# Shaping a minibinder for a DUF736 protein

The target is a DUF736 domain-containing protein from Alphaproteobacteria. The site is a set of strands and neighbouring loops, with both nonpolar and charged side chains.

Target sequence: MGAARANRKRSTTMAVIGEFNTNGNNSIIGNVRTLTVSMKARLNPIERVSRDAPDFRITAGNGVEVGAGWNKVSNDGEPFISVKLDDPSFNAPITAALWPGEKEGEYALIWNRPKREA

Starting minibinder, 69 residues: SDEFARIYRRAGGSRIRFIEIAMRLYPGEYERVADENPDMDPAEITHEVLRRFFKRAEREVAAEAAAAN

Predicted complex (target, then binder):
Amino acid sequence: MGAARANRKRSTTMAVIGEFNTNGNNSIIGNVRTLTVSMKARLNPIERVSRDAPDFRITAGNGVEVGAGWNKVSNDGEPFISVKLDDPSFNAPITAALWPGEKEGEYALIWNRPKREA
Amino acid sequence: SDEFARIYRRAGGSRIRFIEIAMRLYPGEYERVADENPDMDPAEITHEVLRRFFKRAEREVAAEAAAAN
């Protein structure tokens, strides 16, 4: 299609918005930073109560629940963690994935823009 | 092309730094993967984008090593 083949405007569709580390009880702790969000965050492992229930409850530094995480497996069979952050103060929910960092137990939180933006 | 090999070496063994540089230089890759895979959810697309970046870097590093011999 013609528009898809033209020079697209450069726009941010993915960004590193946080750095996280596993602690001694399988919690994953870090910070989330965007233009308007700056918070500590903790992924707390929970027992899944159903097929679609999250594997993690995500809390901010003040204990407020701000999201959830799910263990996923890619088409290549690689495990990863899908993250959704949402709070009344956010303009829109933040969708993201955790990707392994340089050391075992380290992760980058990668934000993504939802597809079908137009 | 050796752009991803250069990014990989510039990152100095930091996977997070590599991701930051690659995403800044190739901001359209997410939409490209999404267009190619309409049934992928956003986190899966993100994972595939990162996999492609690292795979390109590996391939380009290997090609540089072969050419130097």
């Amino acid at each position: 299609m013609g528009a898809a083949r033209a020079n697209r405007k450069r726009s941010t569709t993915m960004a590193v918005i946080g750095e996280f580390n596993t602690n001694g009880n399988n919690s994953i702790i870090g910070n989330v930073r965007t233009l308007t969000v700056s918070m500590k965050a903790r992924l707390n492992p929970i027992e899944r109560v159903s097929r679609d229930a999250p594997d993690f409850r995500i809390t901010a530094g003040n204990g407020v629940e701000v999201g959830a995480g799910w263990n996923k497996v890619s088409n290549d069979g690689e495990p990863f963690i899908s993250v959704k952050l949402d709070d009344p103060s956010f303009n829109a929910p933040i969708t993201a994935a955790l990707w392994p960092g340089e050391k075992e137990g380290e992760y980058a939180l990668i934000w993504n823009r939802p597809k079908r933006e137009a | 092309s050796d752009e991803f090999a250069r990014i990989y070496r510039r990152a100095g063994g930091s996977r997070i730094r590599f991701i930051e540089i690659a995403m800044r230089l190739y901001p359209g890759e997410y939409e490209r993967v999404a267009d190619e895979n309409p049934d992928m959810d956003p986190a899966e697309i993100t994972h595939e984008v990162l996999r492609r970046f690292f795979k390109r870097a590996e391939r380009e590093v290997a090609a540089e090593a072969a050419a130097a011999n």

All structures and binding outcomes here are computed predictions, with no laboratory measurement behind them. Each candidate edits the incumbent, the best binder so far, and its edits carry forward only if it takes over.

## Helix 4 and the nearby loops

Would R to M at position 51, with F to W at position 53, make a stronger or weaker binder? Neither; the prediction is about the same, so the starting design stays. Binder R51's salt bridge to target D76 gives way to methionine resting against target W99, while W53 newly reaches target M14. Nonpolar contact may offset the lost charge pair.

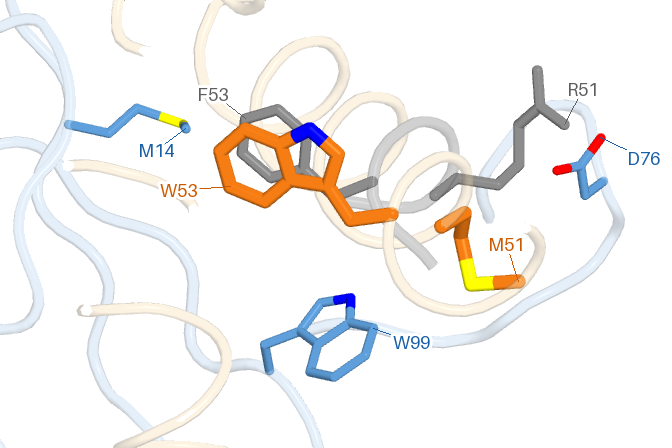
R to M at position 51 and F to W at position 53, with old side chains gray, new ones orange, and target M14, D76 and W99 blue. The close-ups each come from a single predicted structure, whose polar contacts are dashed; the text follows the consensus of the predictions, so the two can differ.

Is S to D at position 14, with L to F at position 50, better, worse or the same? Worse, as modelled, with no reliable placement on the target. Binder L50 lies against target M14 and W99, where a rigid ring may fit poorly. The aspartate could also repel target E102, which binder S14 grazes.

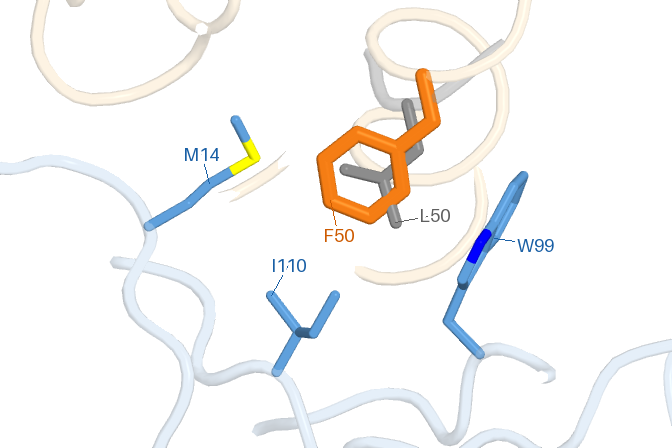
L to F at position 50, beside target M14, W99 and I110.

How does binding respond to D to Q at position 39 and P to I at position 42? It is predicted to suffer, and the pose becomes uncertain. Contacts explain little: binder D39 has no steady partner, and P42 only brushes target N112. Proline may help define the start of helix 4.

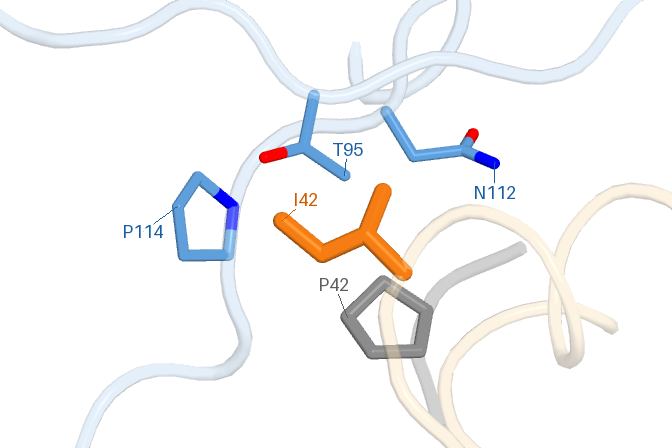
P to I at position 42, near target T95, N112 and P114.

Would A to Q at position 43, with L to N at position 50, strengthen or weaken binding? Weaken it, the prediction suggests, leaving no dependable pose. Binder A43 nestles against target F80 and S82, where glutamine may lack room. Asparagine meanwhile puts a polar amide where leucine meets target M14 and W99.

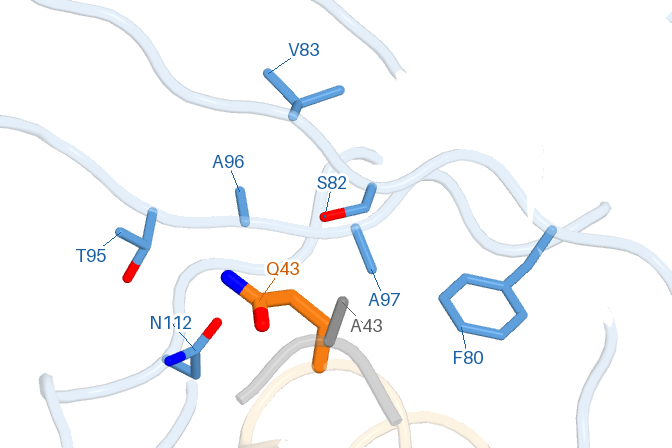
A to Q at position 43, among target F80, S82 and A97.

## Across helices 2, 3 and 4

Is D to Y at position 35, with V to A at position 49, better or worse than the incumbent? About the same, as computed, and neither edit is kept. Position 35 has no lasting target contact with either side chain. Alanine still reaches target M14, so valine's extra bulk seems dispensable.

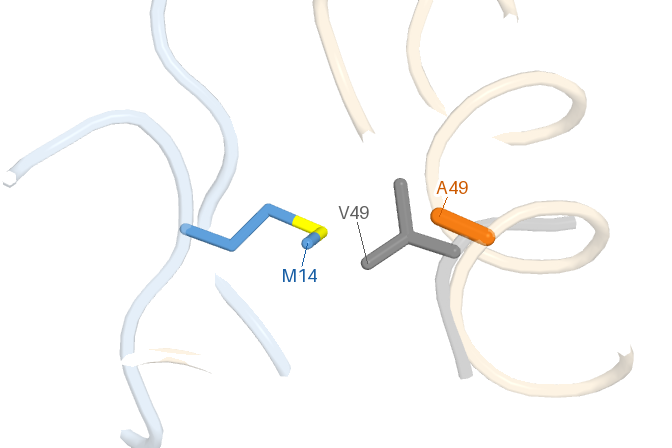
V to A at position 49, beside target M14.

What is the outcome of I to W at position 16 and D to A at position 41? Impaired predicted binding, without a settled pose. Binder I16 fits against target E19, G101 and A108, a space tryptophan may overfill. Alanine also cannot keep binder D41's salt bridge to target K72, so either edit could be responsible.

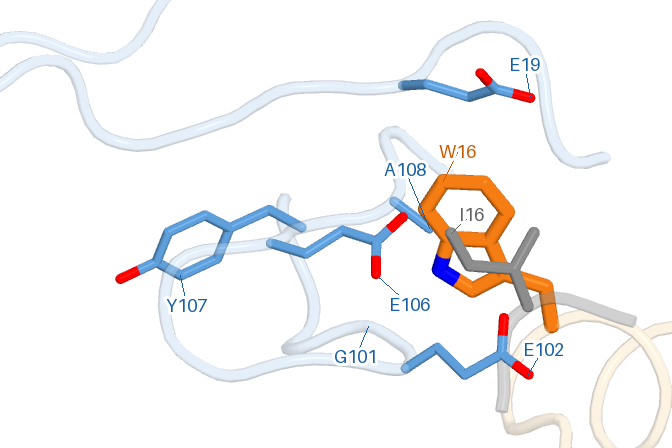
I to W at position 16, among target E19, G101 and A108.

Would E to L at position 31, with E to R at position 44, give a stronger or weaker candidate? Neither; it is modelled as roughly equivalent, and the incumbent stays. Position 31 still touches target T13. Arginine trades a hydrogen bond to target N75 for one to the target's V73 backbone and leans on its F80, but repulsion from target K72 may cancel any benefit.

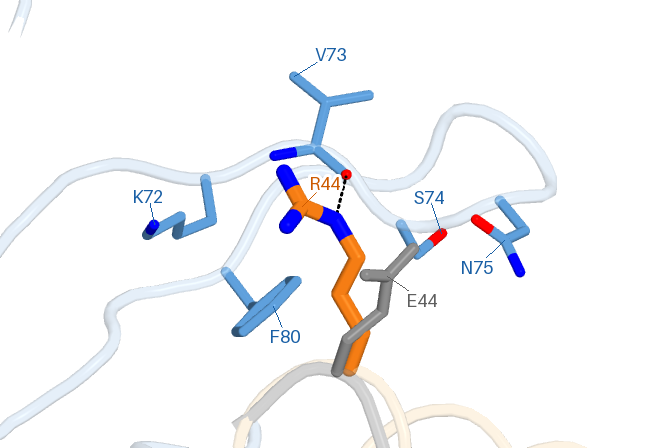
E to R at position 44, near target K72, V73, N75 and F80.

Is R to Q at position 15, with P to Y at position 27, better, worse or the same? Far worse in the prediction, which cannot place it reliably. Binder R15 hydrogen-bonds to the target backbone at P100 and G101, which a shorter, neutral glutamine may not manage. Replacing binder P27 could also disturb its backbone hydrogen bond to target T13.

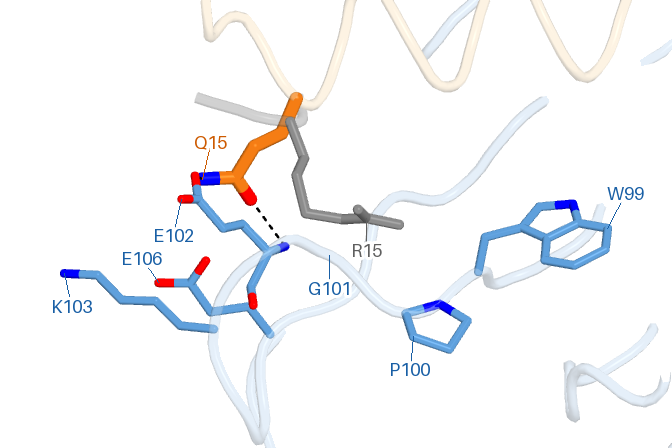
R to Q at position 15, beside target P100, G101 and E102.

What happens with M to E at position 23 and E to I at position 44? Modelled binding is impaired, and no clear pose emerges. Binder M23 covers target M14, A15 and V16, a nonpolar stretch where burying a charge is probably costly. Isoleucine's side chain also cannot hydrogen-bond to target N75.

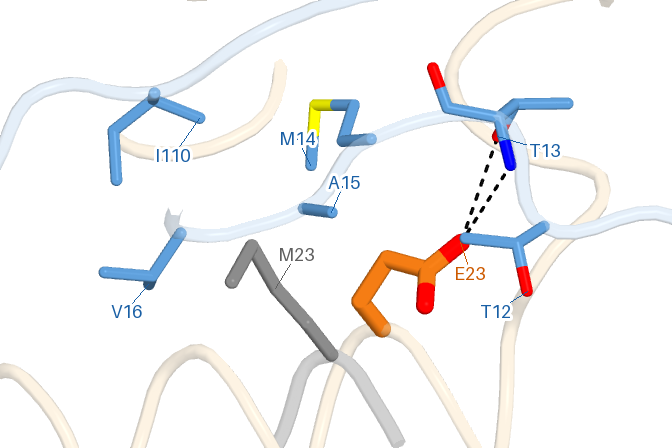
M to E at position 23, by target M14, A15 and V16.

Would P to L at position 42, with A to D at position 43, bind more strongly or more weakly? More weakly, as predicted, with its placement in doubt. Aspartate brings charge and bulk to alanine's spot against target F80 and S82. Losing the proline near target N112 may also unsettle helix 4.

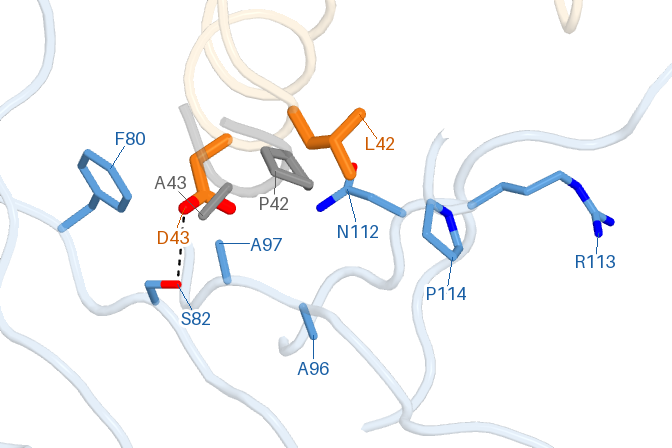
P to L at position 42 and A to D at position 43, near target F80, S82 and N112.

Is S to Y at position 14, with T to S at position 46, better or worse? Better, as computed, and it becomes the incumbent. Tyrosine lies against target E102, which serine only skims. Binder S46 keeps target M14 but gives up threonine's contacts with target A97, I110 and N112. Binder I16 and L50 gain target V16 and I110, respectively, so the benefit may come from tyrosine, repacking or both.

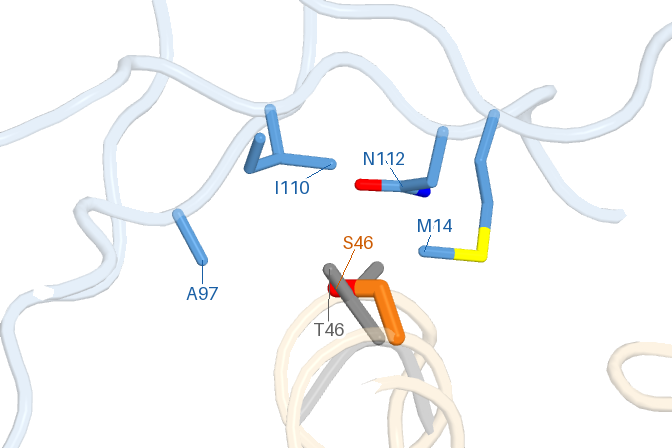
T to S at position 46, among target M14, A97, I110 and N112.

## The target's acidic edges

How does binding fare with R to V at position 15 and P to Q at position 42? It is predicted to be greatly impaired, with no trustworthy pose. Binder R15 now hydrogen-bonds to target G101 and E102, and valine lacks its reach and charge. Binder P42 only grazes the target, so any cost there may concern helix shape.

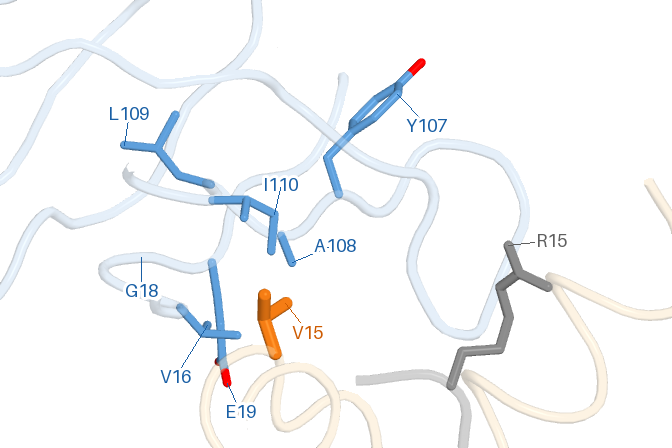
R to V at position 15, laid onto the earlier design's pose, near target V16, E19 and A108.

Would P to L at position 42, with R to N at position 51, be stronger or weaker? Much weaker, as modelled, and its pose is unresolved. Neutral asparagine cannot preserve binder R51's salt bridge to target D76 and offers little nonpolar surface in exchange. The missing proline may contribute too.

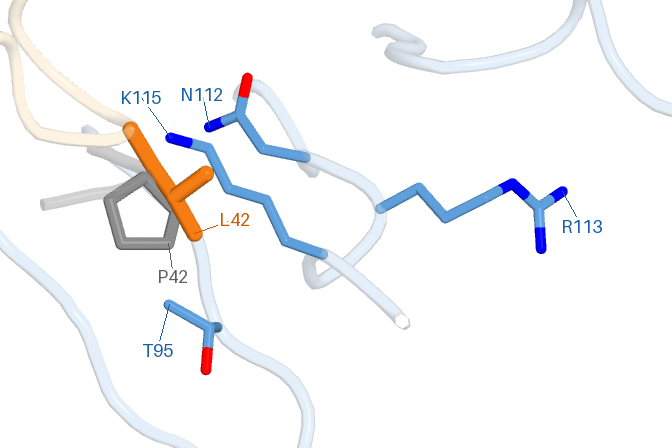
P to L at position 42, near target T95, N112 and K115.

Is R to N at position 15, with R to H at position 51, better or worse? Far worse by prediction, with no convincing placement. Shorter, largely neutral residues replace arginines beside target E102 and D76, probably weakening both attachments. Every replacement of binder R15 has accompanied a large drop, though always with another edit.

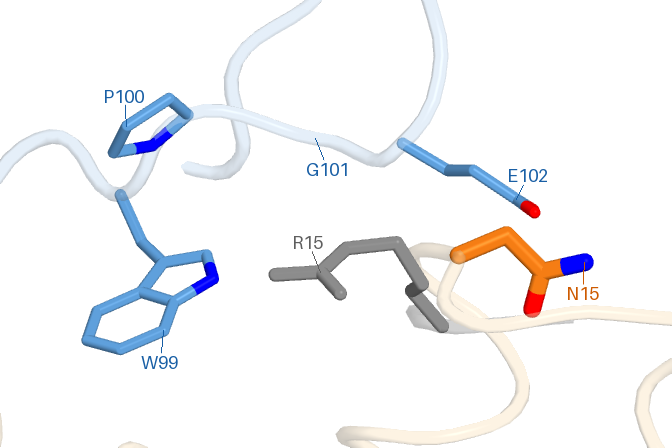
R to N at position 15, beside target P100, G101 and E102.

## The surface around target W99

What follows from S to I at position 46 and L to G at position 50? Improved predicted binding, and both edits join Y14 in the incumbent. Position 46 leaves target M14 to spread over target A97, I110, W111 and N112. Glycine sheds leucine's packing and scarcely meets target W99, which binder I16 now reaches, while binder R15 pairs with target E78. Moving bulk one helical turn may let the binder sit better on the strands.

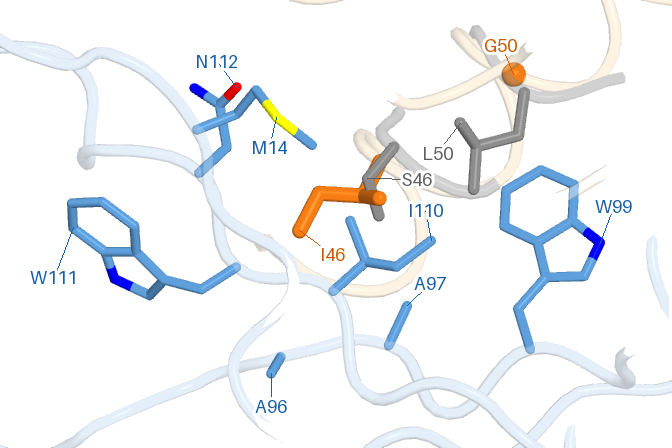
S to I at position 46 and L to G at position 50, by target A97, W99, I110 and N112.

Would Y to F at position 30, with G to N at position 50, strengthen or weaken binding? Weaken it greatly, the prediction says. Phenylalanine keeps target N112 and adds M14, and asparagine meets target W99. Yet the pose shifts: binder R15, I16 and M23 lose target E78, W99 and N112, respectively. A polar side chain at position 50 may push the binder out of place.

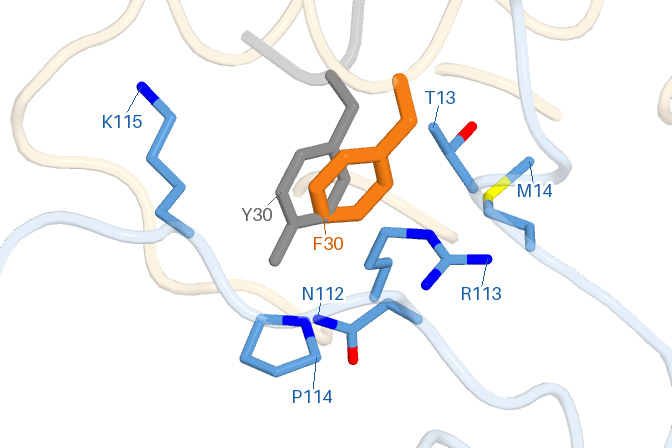
Y to F at position 30, near target T13, M14 and N112.

Is D to G at position 2, with R to M at position 51, better, worse or the same? Better, as modelled, and both edits are kept. Position 2 has no steady target contact before or after. Methionine gives up the salt bridge to target D76 but lies along target D76, E78 and W99, while binder R15 loses its pairing with target E78. Methionine brought no net gain earlier, so the changed surroundings or the accompanying edits may matter.

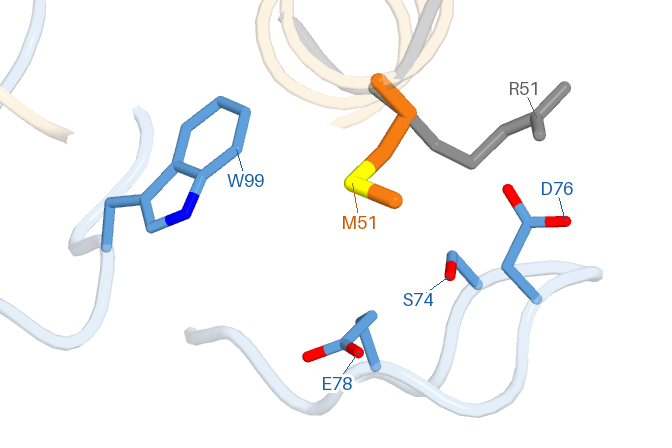
R to M at position 51, among target D76, E78 and W99.

How does binding change with R to Y at position 24 and M to H at position 51? It is predicted to fall sharply. Binder R24 hydrogen-bonds to the backbone of target M14, whereas tyrosine touches target T12 instead. Histidine hydrogen-bonds to target D76 but loses target E78 and W99, and binder K55's salt bridge to target D76 disappears. These losses apparently outweigh the new bonds, including one from binder H47 to target E78.

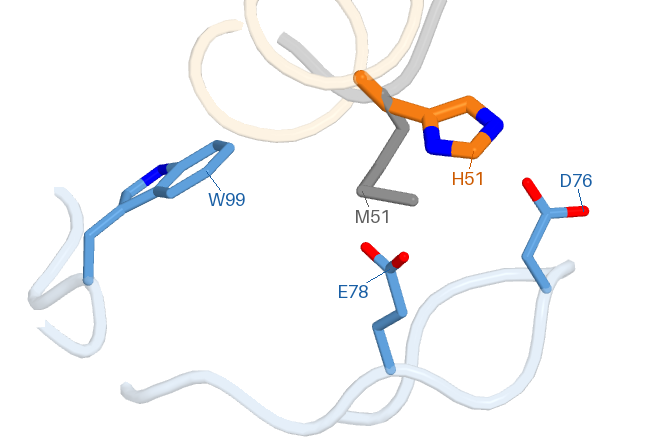
M to H at position 51, beside target D76, E78 and W99.

Would R to T at position 24, with M to Y at position 51, be stronger or weaker? Weaker, as computed. Threonine hardly reaches target M14, and tyrosine retains only target D76 among methionine's partners. Binder K55 again loses its salt bridge. A flexible chain may suit position 51 better than a ring, although both ring candidates also lose R24.

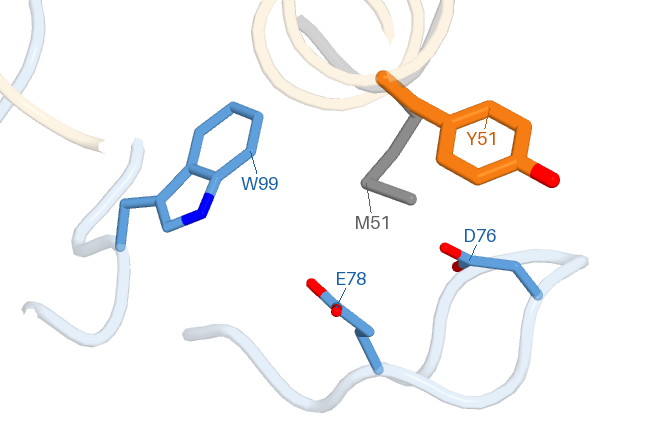
M to Y at position 51, beside target D76, E78 and W99.

## The whole interface

The best design carries G2, Y14, I46, G50 and M51, and is predicted to bind far better than the starting one.

Final sequence: SGEFARIYRRAGGYRIRFIEIAMRLYPGEYERVADENPDMDPAEIIHEVGMRFFKRAEREVAAEAAAAN

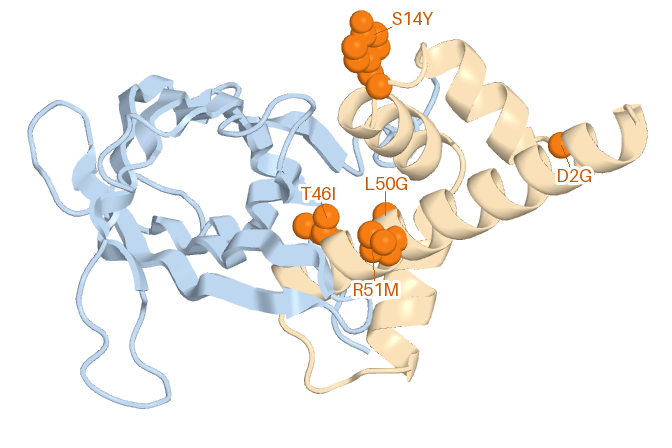
The final complex, with the target pale blue, the binder pale orange and side chains that differ from the start as orange spheres.

What does this target want from a binder? The predictions favor a largely nonpolar centre: binder I16, I19, H47, M51 and F54 around target W99, M23 against target M14, and I46 over target A97 and I110. They favor branched, nonpolar bulk at position 46 paired with glycine at 50, a small residue at 43, proline at 42 and flexible methionine at 51.

At the rim, they favor binder Y14 and R15 beside target E102, and binder R24 reaching the target's M14 backbone. Binder D35, E44 and K55 supply opposite charges for target K115, K72 and D76, respectively.

Because edits come in pairs, individual preferences remain inferences. With that caution, the predictions argue against replacing binder R15, R24 or P42, and against tryptophan at 16, acids at 23 or 43, phenylalanine or asparagine at 50, and asparagine or rings at 51.